Client: The target is a bacterial transcription regulator, an AsnC/Lrp ligand binding domain-containing protein, possibly just one domain of it: MATRAYILIEAAVGKAKPVAEGVANMTFPNARVVSVDAVTGPYDAIALLEGDDLDRVGTAITDGIQQVDGVQRTTTCLVVKLG

The starting binder is an antibody Fv: VH: EVQLVESGGGLVQPGGSLRLSCAASGFTISNSYMNWVRQAPGKGLEWVGEIKNKEKSYTTHYAESVKGRFTISRDDSKNSLYLQMNSLKTEDTAVYYCARILSLEIGDEIIKLGLEPWGQGTTVTVSS VL: DIVMTQTPLSLSVTPGQPASISCKSSQSLLGSFGFTNLNWVLQKPGQSPQRLIYEASHRFSGVPDRFSGSGSGTDFTLKISRVEAEDVGVYYCMQNVGLITFGQGTKLEIK

The predicted pose of the binder on its target:
């Protein structure tokens, strides 16, 4: 089963574009970046991740996205199935 | 290749002090809650304490057995975690591990996926 | 503090046979978002602890299929479908609903 999550990214001043580009180019063994966009508002970029489970999504965030130069903080919104 | 390496263990007399270090590589600790766990010879794992990240004001919590004697600190710029141990007792003899909580922050809440990675441990012996 | 109680404390298993370890918590481990805050950890002889299972039943990446976890609320089980020599060690259940606590550990040996 796939786990999907939106990652709300706070970036250093002036870093939103290079952060979004850096995240977009990342690859992971058991997770992938579905999309990433630089945005306006309280966050600087939003990425959509898909992985096999929470472990793989969590690892992609912690050891991947959070390590991209310019990323200062991330907040995760897990996609839920209603029904 | 995320890694944690502890150092600073050794032999100390009861009532003495010792400071342990934990150096992280392959990831930055700045967004993570960090923990110390110990294991007395021939015994099971015992949680020692935690320190939260900057967003949570580096708040610390301790096991009752060490409260008031041990202090956890971190230096995010050096990617390091520390354990200051004072008023040491013979029952503090153990291998000390540092470990990260793999987690997802969801608003003001956190989902904790478990301790990963673990360091290799450093041995503290409190003996006359 | 949440008390974690493991049974048995020691287990001797013929290679290729199944093994089962029970963990009971003094209170529910159900946390935010329906997440069950129960982990299984393995410590092989002479090694640091290593991750096995999170959320009671989900294997960490790299953990063999022969390991499975089950349970909810206060009662949890770790099963090894076919024990191999490399599985020897001490198995701990762990909770992190509040401050971390571990079970006493279950030593698995090959006979």
């Amino acid at each position: 089963m796939a786990t999907r999550a939106y990652i709300l990214i706070e970036a250093a001043v002036g870093k939103a574009k290079p952060v979004a580009e850096g995240v977009a180019n990342m690859t992971f063994p058991n997770a992938r970046v579905v999309s990433v966009d630089a945005v306006t508002g309280p966050y600087d970029a939003i990425a959509l991740l898909e992985g096999d489970d929470l472990d793989r999504v969590g690892t992609a965030i912690t050891d991947g996205i959070q390590q991209v130069d310019g990323v200062q903080r991330t907040t995760t919104c897990l996609v839920v199935k209603l029904g | 290749e995320v890694q944690l390496v502890e150092s600073g263990g050794g032999l100390v007399q009861p009532g003495g002090s010792l400071r342990l270090s934990c150096a992280a590589s392959g990831f930055t600790i700045s967004n993570s809650y960090m923990n110390w766990v110990r294991q007395a010879p021939g015994k099971g794992l015992e949680w020692v304490g935690e320190i939260k990240n900057k967003e949570k004001s580096y708040t610390t919590h301790y096991a009752e057995s060490v409260k008031g004697r041990f202090t956890i600190s971190r230096d995010d710029s050096k990617n390091s975690l520390y354990l200051q141990m004072n008023s040491l007792k013979t029952e503090d003899t153990a291998v000390y591990y540092c470990a990260r909580i793999l987690s997802l922050e969801i608003g003001d809440e956190i989902i904790k996926l478990g301790l990963e990675p673990w360091g290799q441990g450093t041995t503290v012996t409190v003996s006359s | 503090d949440i008390v974690m109680t493991q049974t048995p404390l020691s287990l001797s298993v013929t290679p290729g046979q199944p093994a089962s370890i029970s963990c009971k918590s003094s209170q529910s481990l159900l946390g935010s978002f329906g997440f069950t805050n129960l982990n299984w950890v393995l410590q092989k002889p002479g090694q640091s602890p290593q991750r096995l299972i999170y959320e009671a039943s989900h294997r960490f990446s790299g953990v063999p299929d022969r390991f499975s976890g089950s349970g909810s609320g206060t009662d949890f089980t770790l099963k090894i479908s076919r024990v191999e020599a490399e599985d020897v060690g001490v198995y701990y259940c762990m909770q992190n609903v509040g401050l971390i606590t571990f079970g006493q550990g279950t030593k698995l040996e090959i006979k």

Where is the site?

Consultant: It spans a mostly helical stretch of the target from Asp53 to Gln67, then Val71 and a strand from Gln72 to Leu78. HC and LC mark the antibody's heavy and light chains, each numbered sequentially. All structures and binding changes here are computed predictions, not measurements.

Client: Take LC R59I, in CDR-L2. The starting design has no reliable placement on the target, so the arginine's contacts are unknown. True or false: this mutation strengthens binding.

Consultant: False; predicted binding gets weaker. A positive charge gives way to a branched hydrocarbon, but the placement stays uncertain, so no contact explains the loss. The starting design remains the parent, the best design so far.

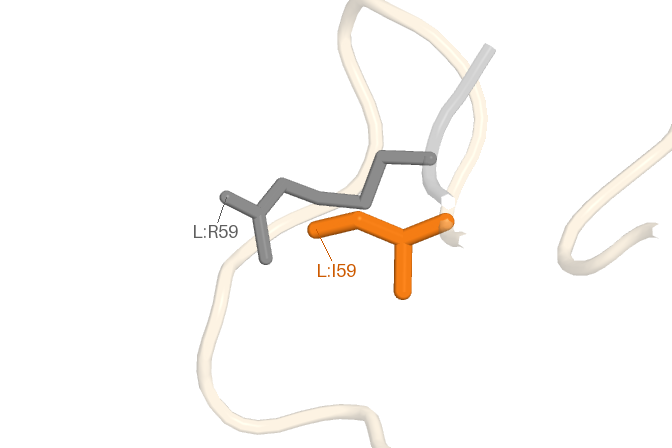
LC R59I, with the old side chain gray and the new one orange; target residues, blue in these close-ups, are too distant to appear here. Only one of the repeated predictions is pictured each time, with dashes for its possible hydrogen bonds; a bond that most other predictions lack is treated as absent in the text.

Client: HC Glu109, in CDR-H3, has no known partner either. How does E109Y change affinity?

Consultant: It probably lowers it, going by the prediction. Trading the acid for an aromatic ring leaves the complex unresolved and the cause unclear.

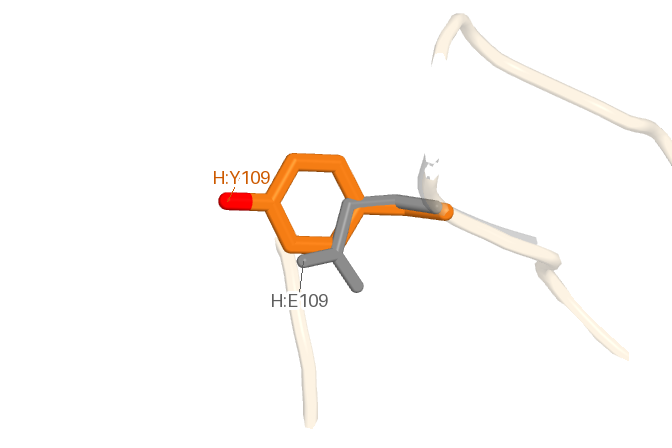
HC E109Y, with no target residue near enough to show.

Client: HC I106V shortens a CDR-H3 residue whose contacts are also undefined. Claim: this variant and the parent bind about equally.

Consultant: True, about equally in the model. Losing one carbon makes little difference while the binder's position is unsettled, and the isoleucine stays.

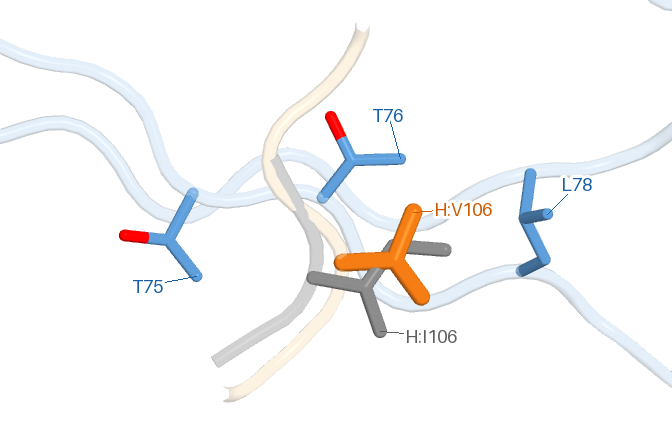
HC I106V with target Thr75, Thr76 and Leu78.

Client: LC Ser61, in CDR-L2, has no dependable contacts in this parent. If it acquires S61N, which way does binding move?

Consultant: Probably nowhere; the prediction stays flat. One small polar side chain replaces another without settling the geometry, and the mutation is not kept.

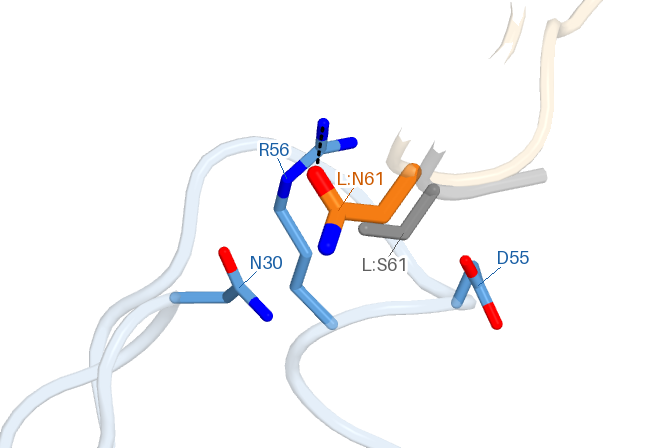
LC S61N with target Asn30, Asp55 and Arg56.

Client: LC Tyr54 is a framework residue, its partners likewise uncertain. With Y54W, does the binder become less sticky?

Consultant: Yes, it is predicted to be less sticky. Tryptophan is bulkier and lacks the hydroxyl. Either could matter, but there is no trustworthy structure to decide between them.

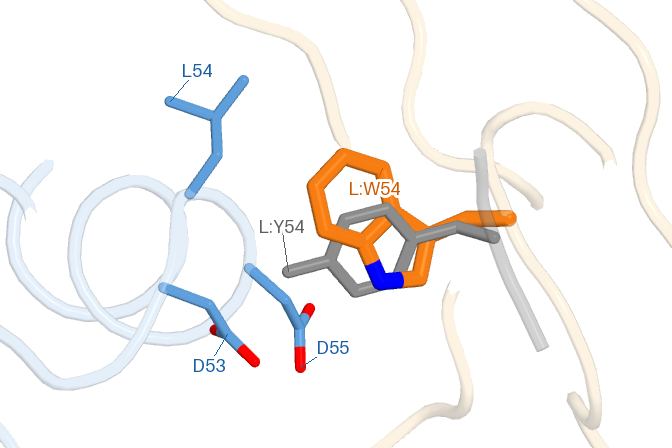
LC Y54W with target Asp53, Leu54 and Asp55.

Client: HC Arg100 sits near the start of CDR-H3, again without assignable contacts. Does R100Q hurt binding?

Consultant: Yes, it hurts modelled binding. Glutamine is polar but neutral, so the charge or reach of arginine may be useful, though this complex is too uncertain to show how.

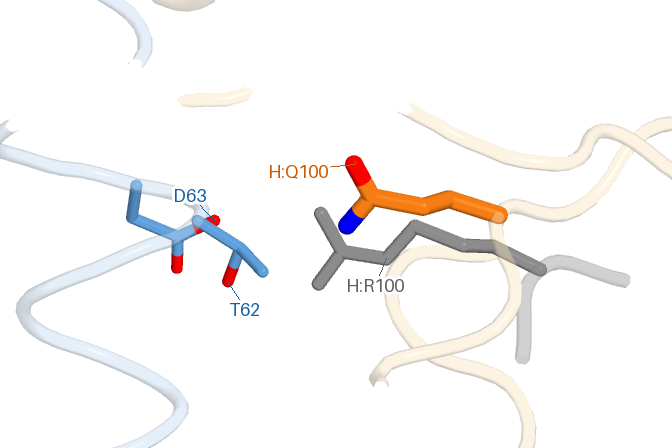
HC R100Q with target Thr62 and Asp63.

Client: Back to LC Arg59, still with no known partner. True or false: R59V strengthens binding.

Consultant: False; binding is expected to weaken, and the placement remains unclear. Both isoleucine and valine fare worse than arginine, which suggests that branched hydrophobic residues suit this position poorly. The parent is still the starting design.

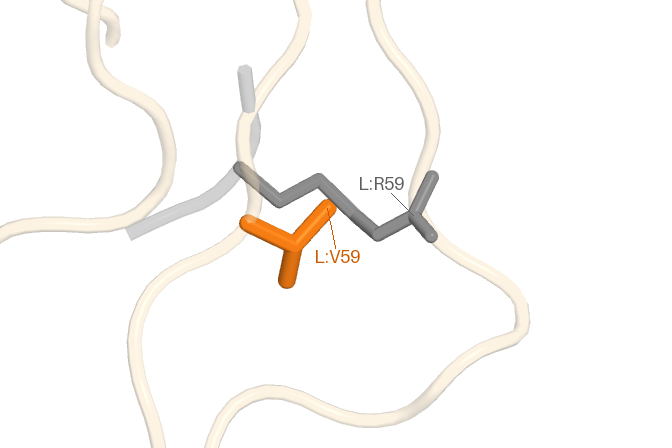
LC R59V, with no target residue within drawing range.

Client: HC Glu105 lies in CDR-H3, its contacts also unresolved. How does E105Q change affinity?

Consultant: It probably raises it, according to the model. The binder now has a credible placement, with the backbone of HC Gln105 hydrogen bonded to the backbone of target Thr76. The side chain does not make that bond, so its effect is probably indirect: removing a charge while keeping the size may make it easier for the loop to lie against the strand. This variant becomes the parent.

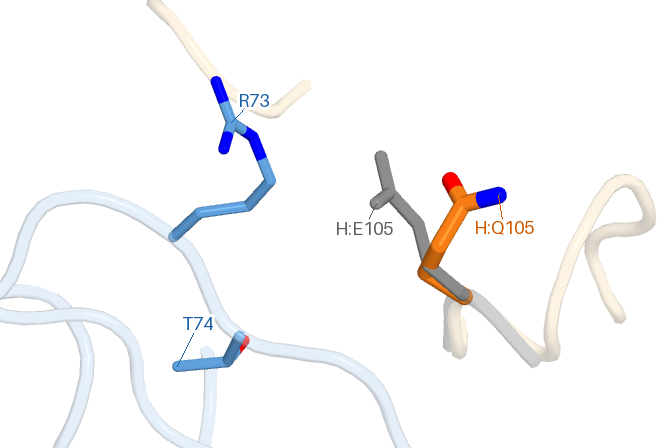
HC E105Q with target Arg73 and Thr74.

Client: HC Ser30, in CDR-H1, makes no consistent contact with the target. Claim: the S30R variant and the new parent bind about equally.

Consultant: False; the variant is predicted to bind better. HC Arg30 just grazes target Gln66, Val71 and Gln72. Its length plausibly bridges a gap that serine cannot, although such light contact only partly explains the gain. S30R is carried forward with E105Q.

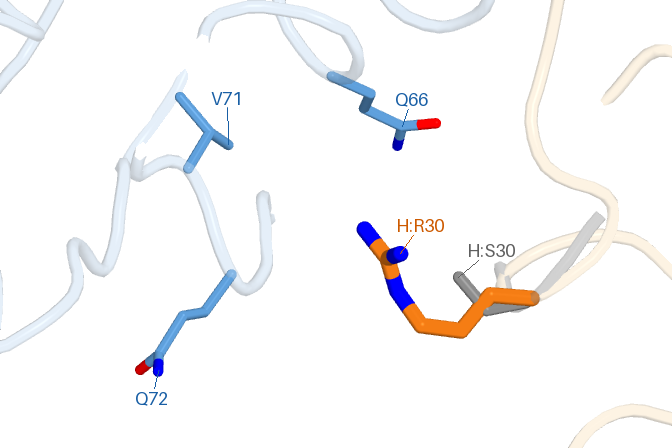
HC S30R with target Gln66, Val71 and Gln72.

Client: HC Leu102, in CDR-H3, rests against target Asp55 and Thr59. If the parent acquires L102H, which direction does binding move?

Consultant: Downward, the model suggests. The histidine lies against target Gly58 and Thr59 and hydrogen bonds to the Thr59 backbone. Elsewhere, LC Arg51 gains a salt bridge to target Asp55, while LC Tyr54 loses a hydrogen bond to that residue. The new polar contacts may not repay that loss and the cost of taking histidine out of water. Leucine stays.

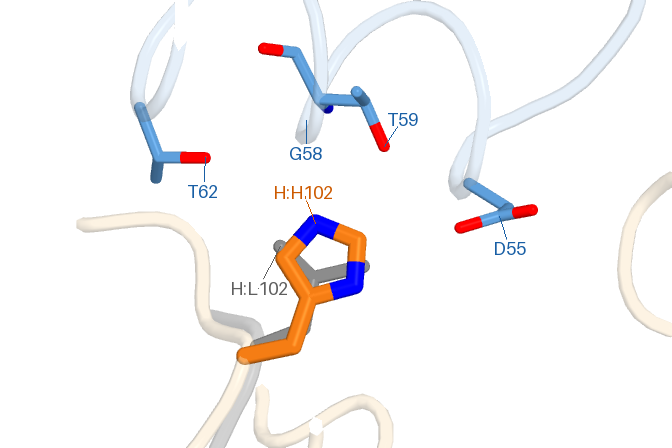
HC L102H with target Asp55, Gly58, Thr59 and Thr62.

Client: HC Leu113, also in CDR-H3, sits against target Leu54. With L113F, does the binder become less sticky?

Consultant: Yes, far less sticky in the prediction, and it no longer settles reliably on the target. Both side chains are hydrophobic, so shape is the likely problem: a rigid ring may not fit where the two leucines meet.

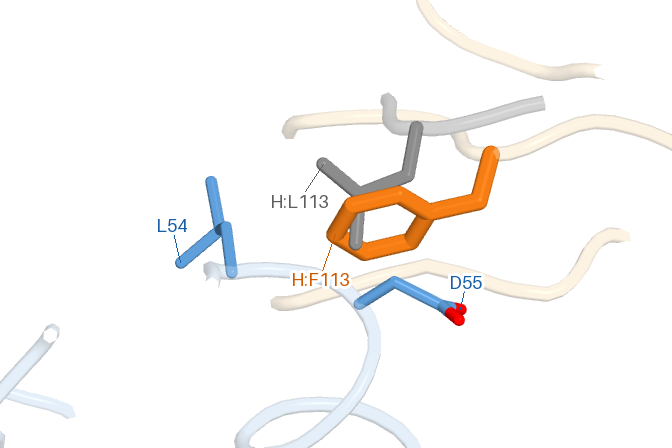
HC L113F with target Leu54 and Asp55.

Client: In the current parent, HC Ile106 packs against target Leu78. Does I106Y hurt binding?

Consultant: Yes, predicted binding falls sharply, and the complex becomes too uncertain to assign contacts. Valine is tolerated here in the starting design, so the trouble may be tyrosine's bulk or its polar hydroxyl, though the two variants have different parents. Isoleucine stays.

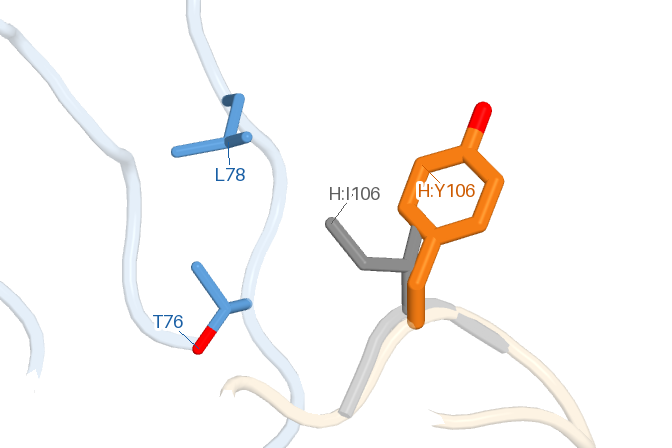
HC I106Y with target Thr76 and Leu78.

Client: LC Tyr54 now lies against target Leu54 and Asp55, hydrogen bonding to both backbones and to the Asp55 side chain. True or false: Y54S strengthens binding.

Consultant: False; computed binding gets weaker. Serine only brushes target Asp55, and other contacts shift. HC Leu104 gains packing against target Ile61, LC His58 meets target Asp53, and HC Gly107 forms a backbone hydrogen bond with target Thr76. Meanwhile, HC Val2 leaves target Asp63, and LC Ser61 loses its hold on target Asp55 and Arg56. With tryptophan also worse, the position seems to need a hydroxyl held at tyrosine's reach. The parent is unchanged.

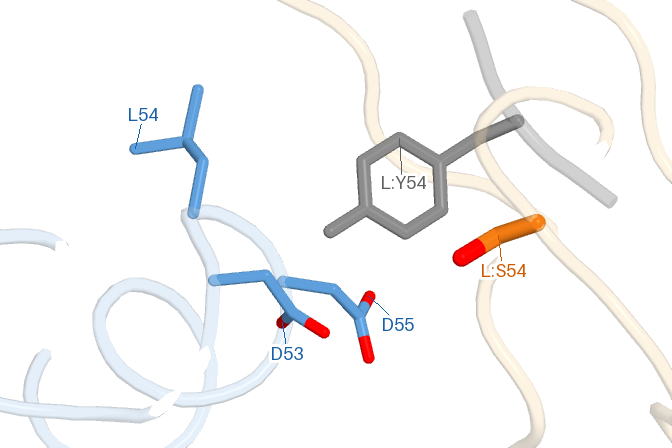
LC Y54S with target Asp53, Leu54 and Asp55.

Client: HC Asn31, in CDR-H1, leans on target Gln66. How does N31F change affinity?

Consultant: It is predicted to raise it greatly. HC Phe31 keeps the contact with target Gln66 and also covers Gln72. Glutamine is polar, but its methylene groups and flat amide offer surfaces for a ring to lie on, so broader packing is the likely benefit. N31F joins the parent.

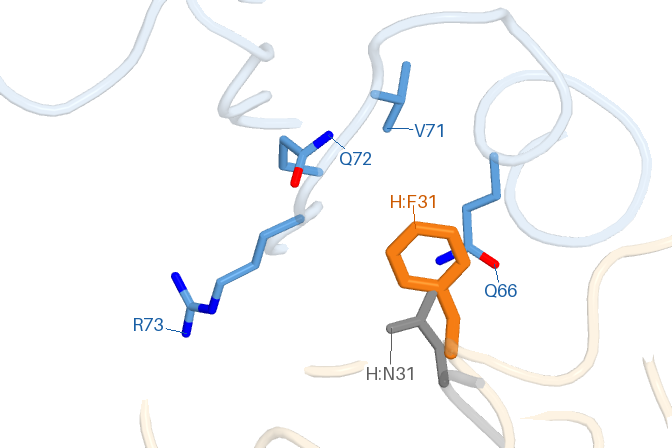
HC N31F with target Gln66, Val71, Gln72 and Arg73.

Client: HC Glu55, in CDR-H2, touches target Arg73 and forms a salt bridge with it. Claim: the E55R variant and the parent bind about equally.

Consultant: True, about equally by prediction. The salt bridge is gone and two positive charges now sit close together, so the contacts do not explain the result. Water may screen the charges, leaving the pair with little influence. The glutamate stays.

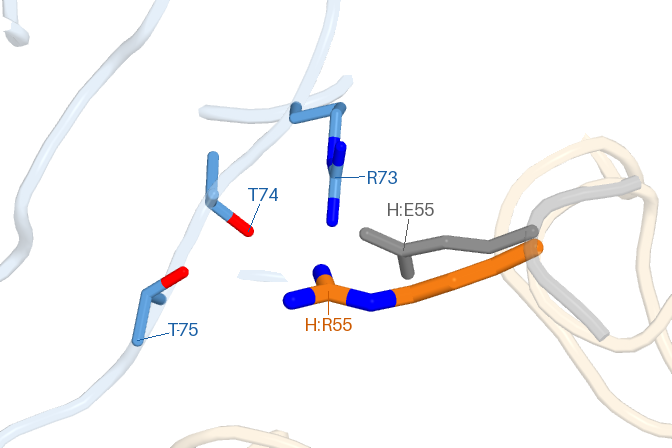
HC E55R with target Arg73, Thr74 and Thr75.

Client: Which design is best overall?

Consultant: The one carrying HC S30R+N31F+E105Q, with the LC unchanged. It is predicted to bind far better than the start, with moderate confidence in its interface. Its sequence is: VH: EVQLVESGGGLVQPGGSLRLSCAASGFTIRFSYMNWVRQAPGKGLEWVGEIKNKEKSYTTHYAESVKGRFTISRDDSKNSLYLQMNSLKTEDTAVYYCARILSLQIGDEIIKLGLEPWGQGTTVTVSS VL: DIVMTQTPLSLSVTPGQPASISCKSSQSLLGSFGFTNLNWVLQKPGQSPQRLIYEASHRFSGVPDRFSGSGSGTDFTLKISRVEAEDVGVYYCMQNVGLITFGQGTKLEIK

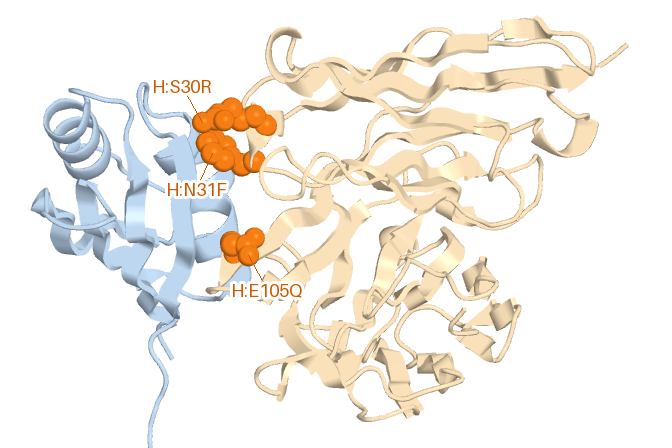
The final complex, with the target pale blue, the binder pale orange and the side chains of HC S30R+N31F+E105Q as orange spheres.

Client: What does this target want from a binder?

Consultant: The predictions favor aliphatic side chains in CDR-H3, spanning helix and strand. HC Leu102 covers target Asp55, Gly58 and Thr59, while HC Leu104, Ile106 and Leu113 together cover target Leu54 and Leu78. Neutral glutamine is preferred to glutamate at HC position 105, whose backbone pairs with target Thr76.

The target's acids take polar partners in the model. LC Tyr54 and the LC Ser61 backbone hydrogen bond to target Asp55, and HC Arg100 forms a salt bridge with target Asp63, which may explain why glutamine is a poor substitute there. LC Phe35 and Phe60 add packing on target Leu54 and Asp55, respectively, though no variant tests them.

In CDR-H1, the predictions favor reach and surface: HC Arg30, which hydrogen bonds to the target Val71 backbone in the final design, and HC Phe31 across target Gln66 and Gln72. The salt bridge from HC Glu55 appears dispensable.

They disfavor histidine at HC 102, tyrosine at HC 109, tryptophan or serine at LC 54, and isoleucine or valine at LC 59. Above all, they disfavor aromatic rings at HC 106 and 113, where smaller aliphatic side chains already seem to fit the target's leucines.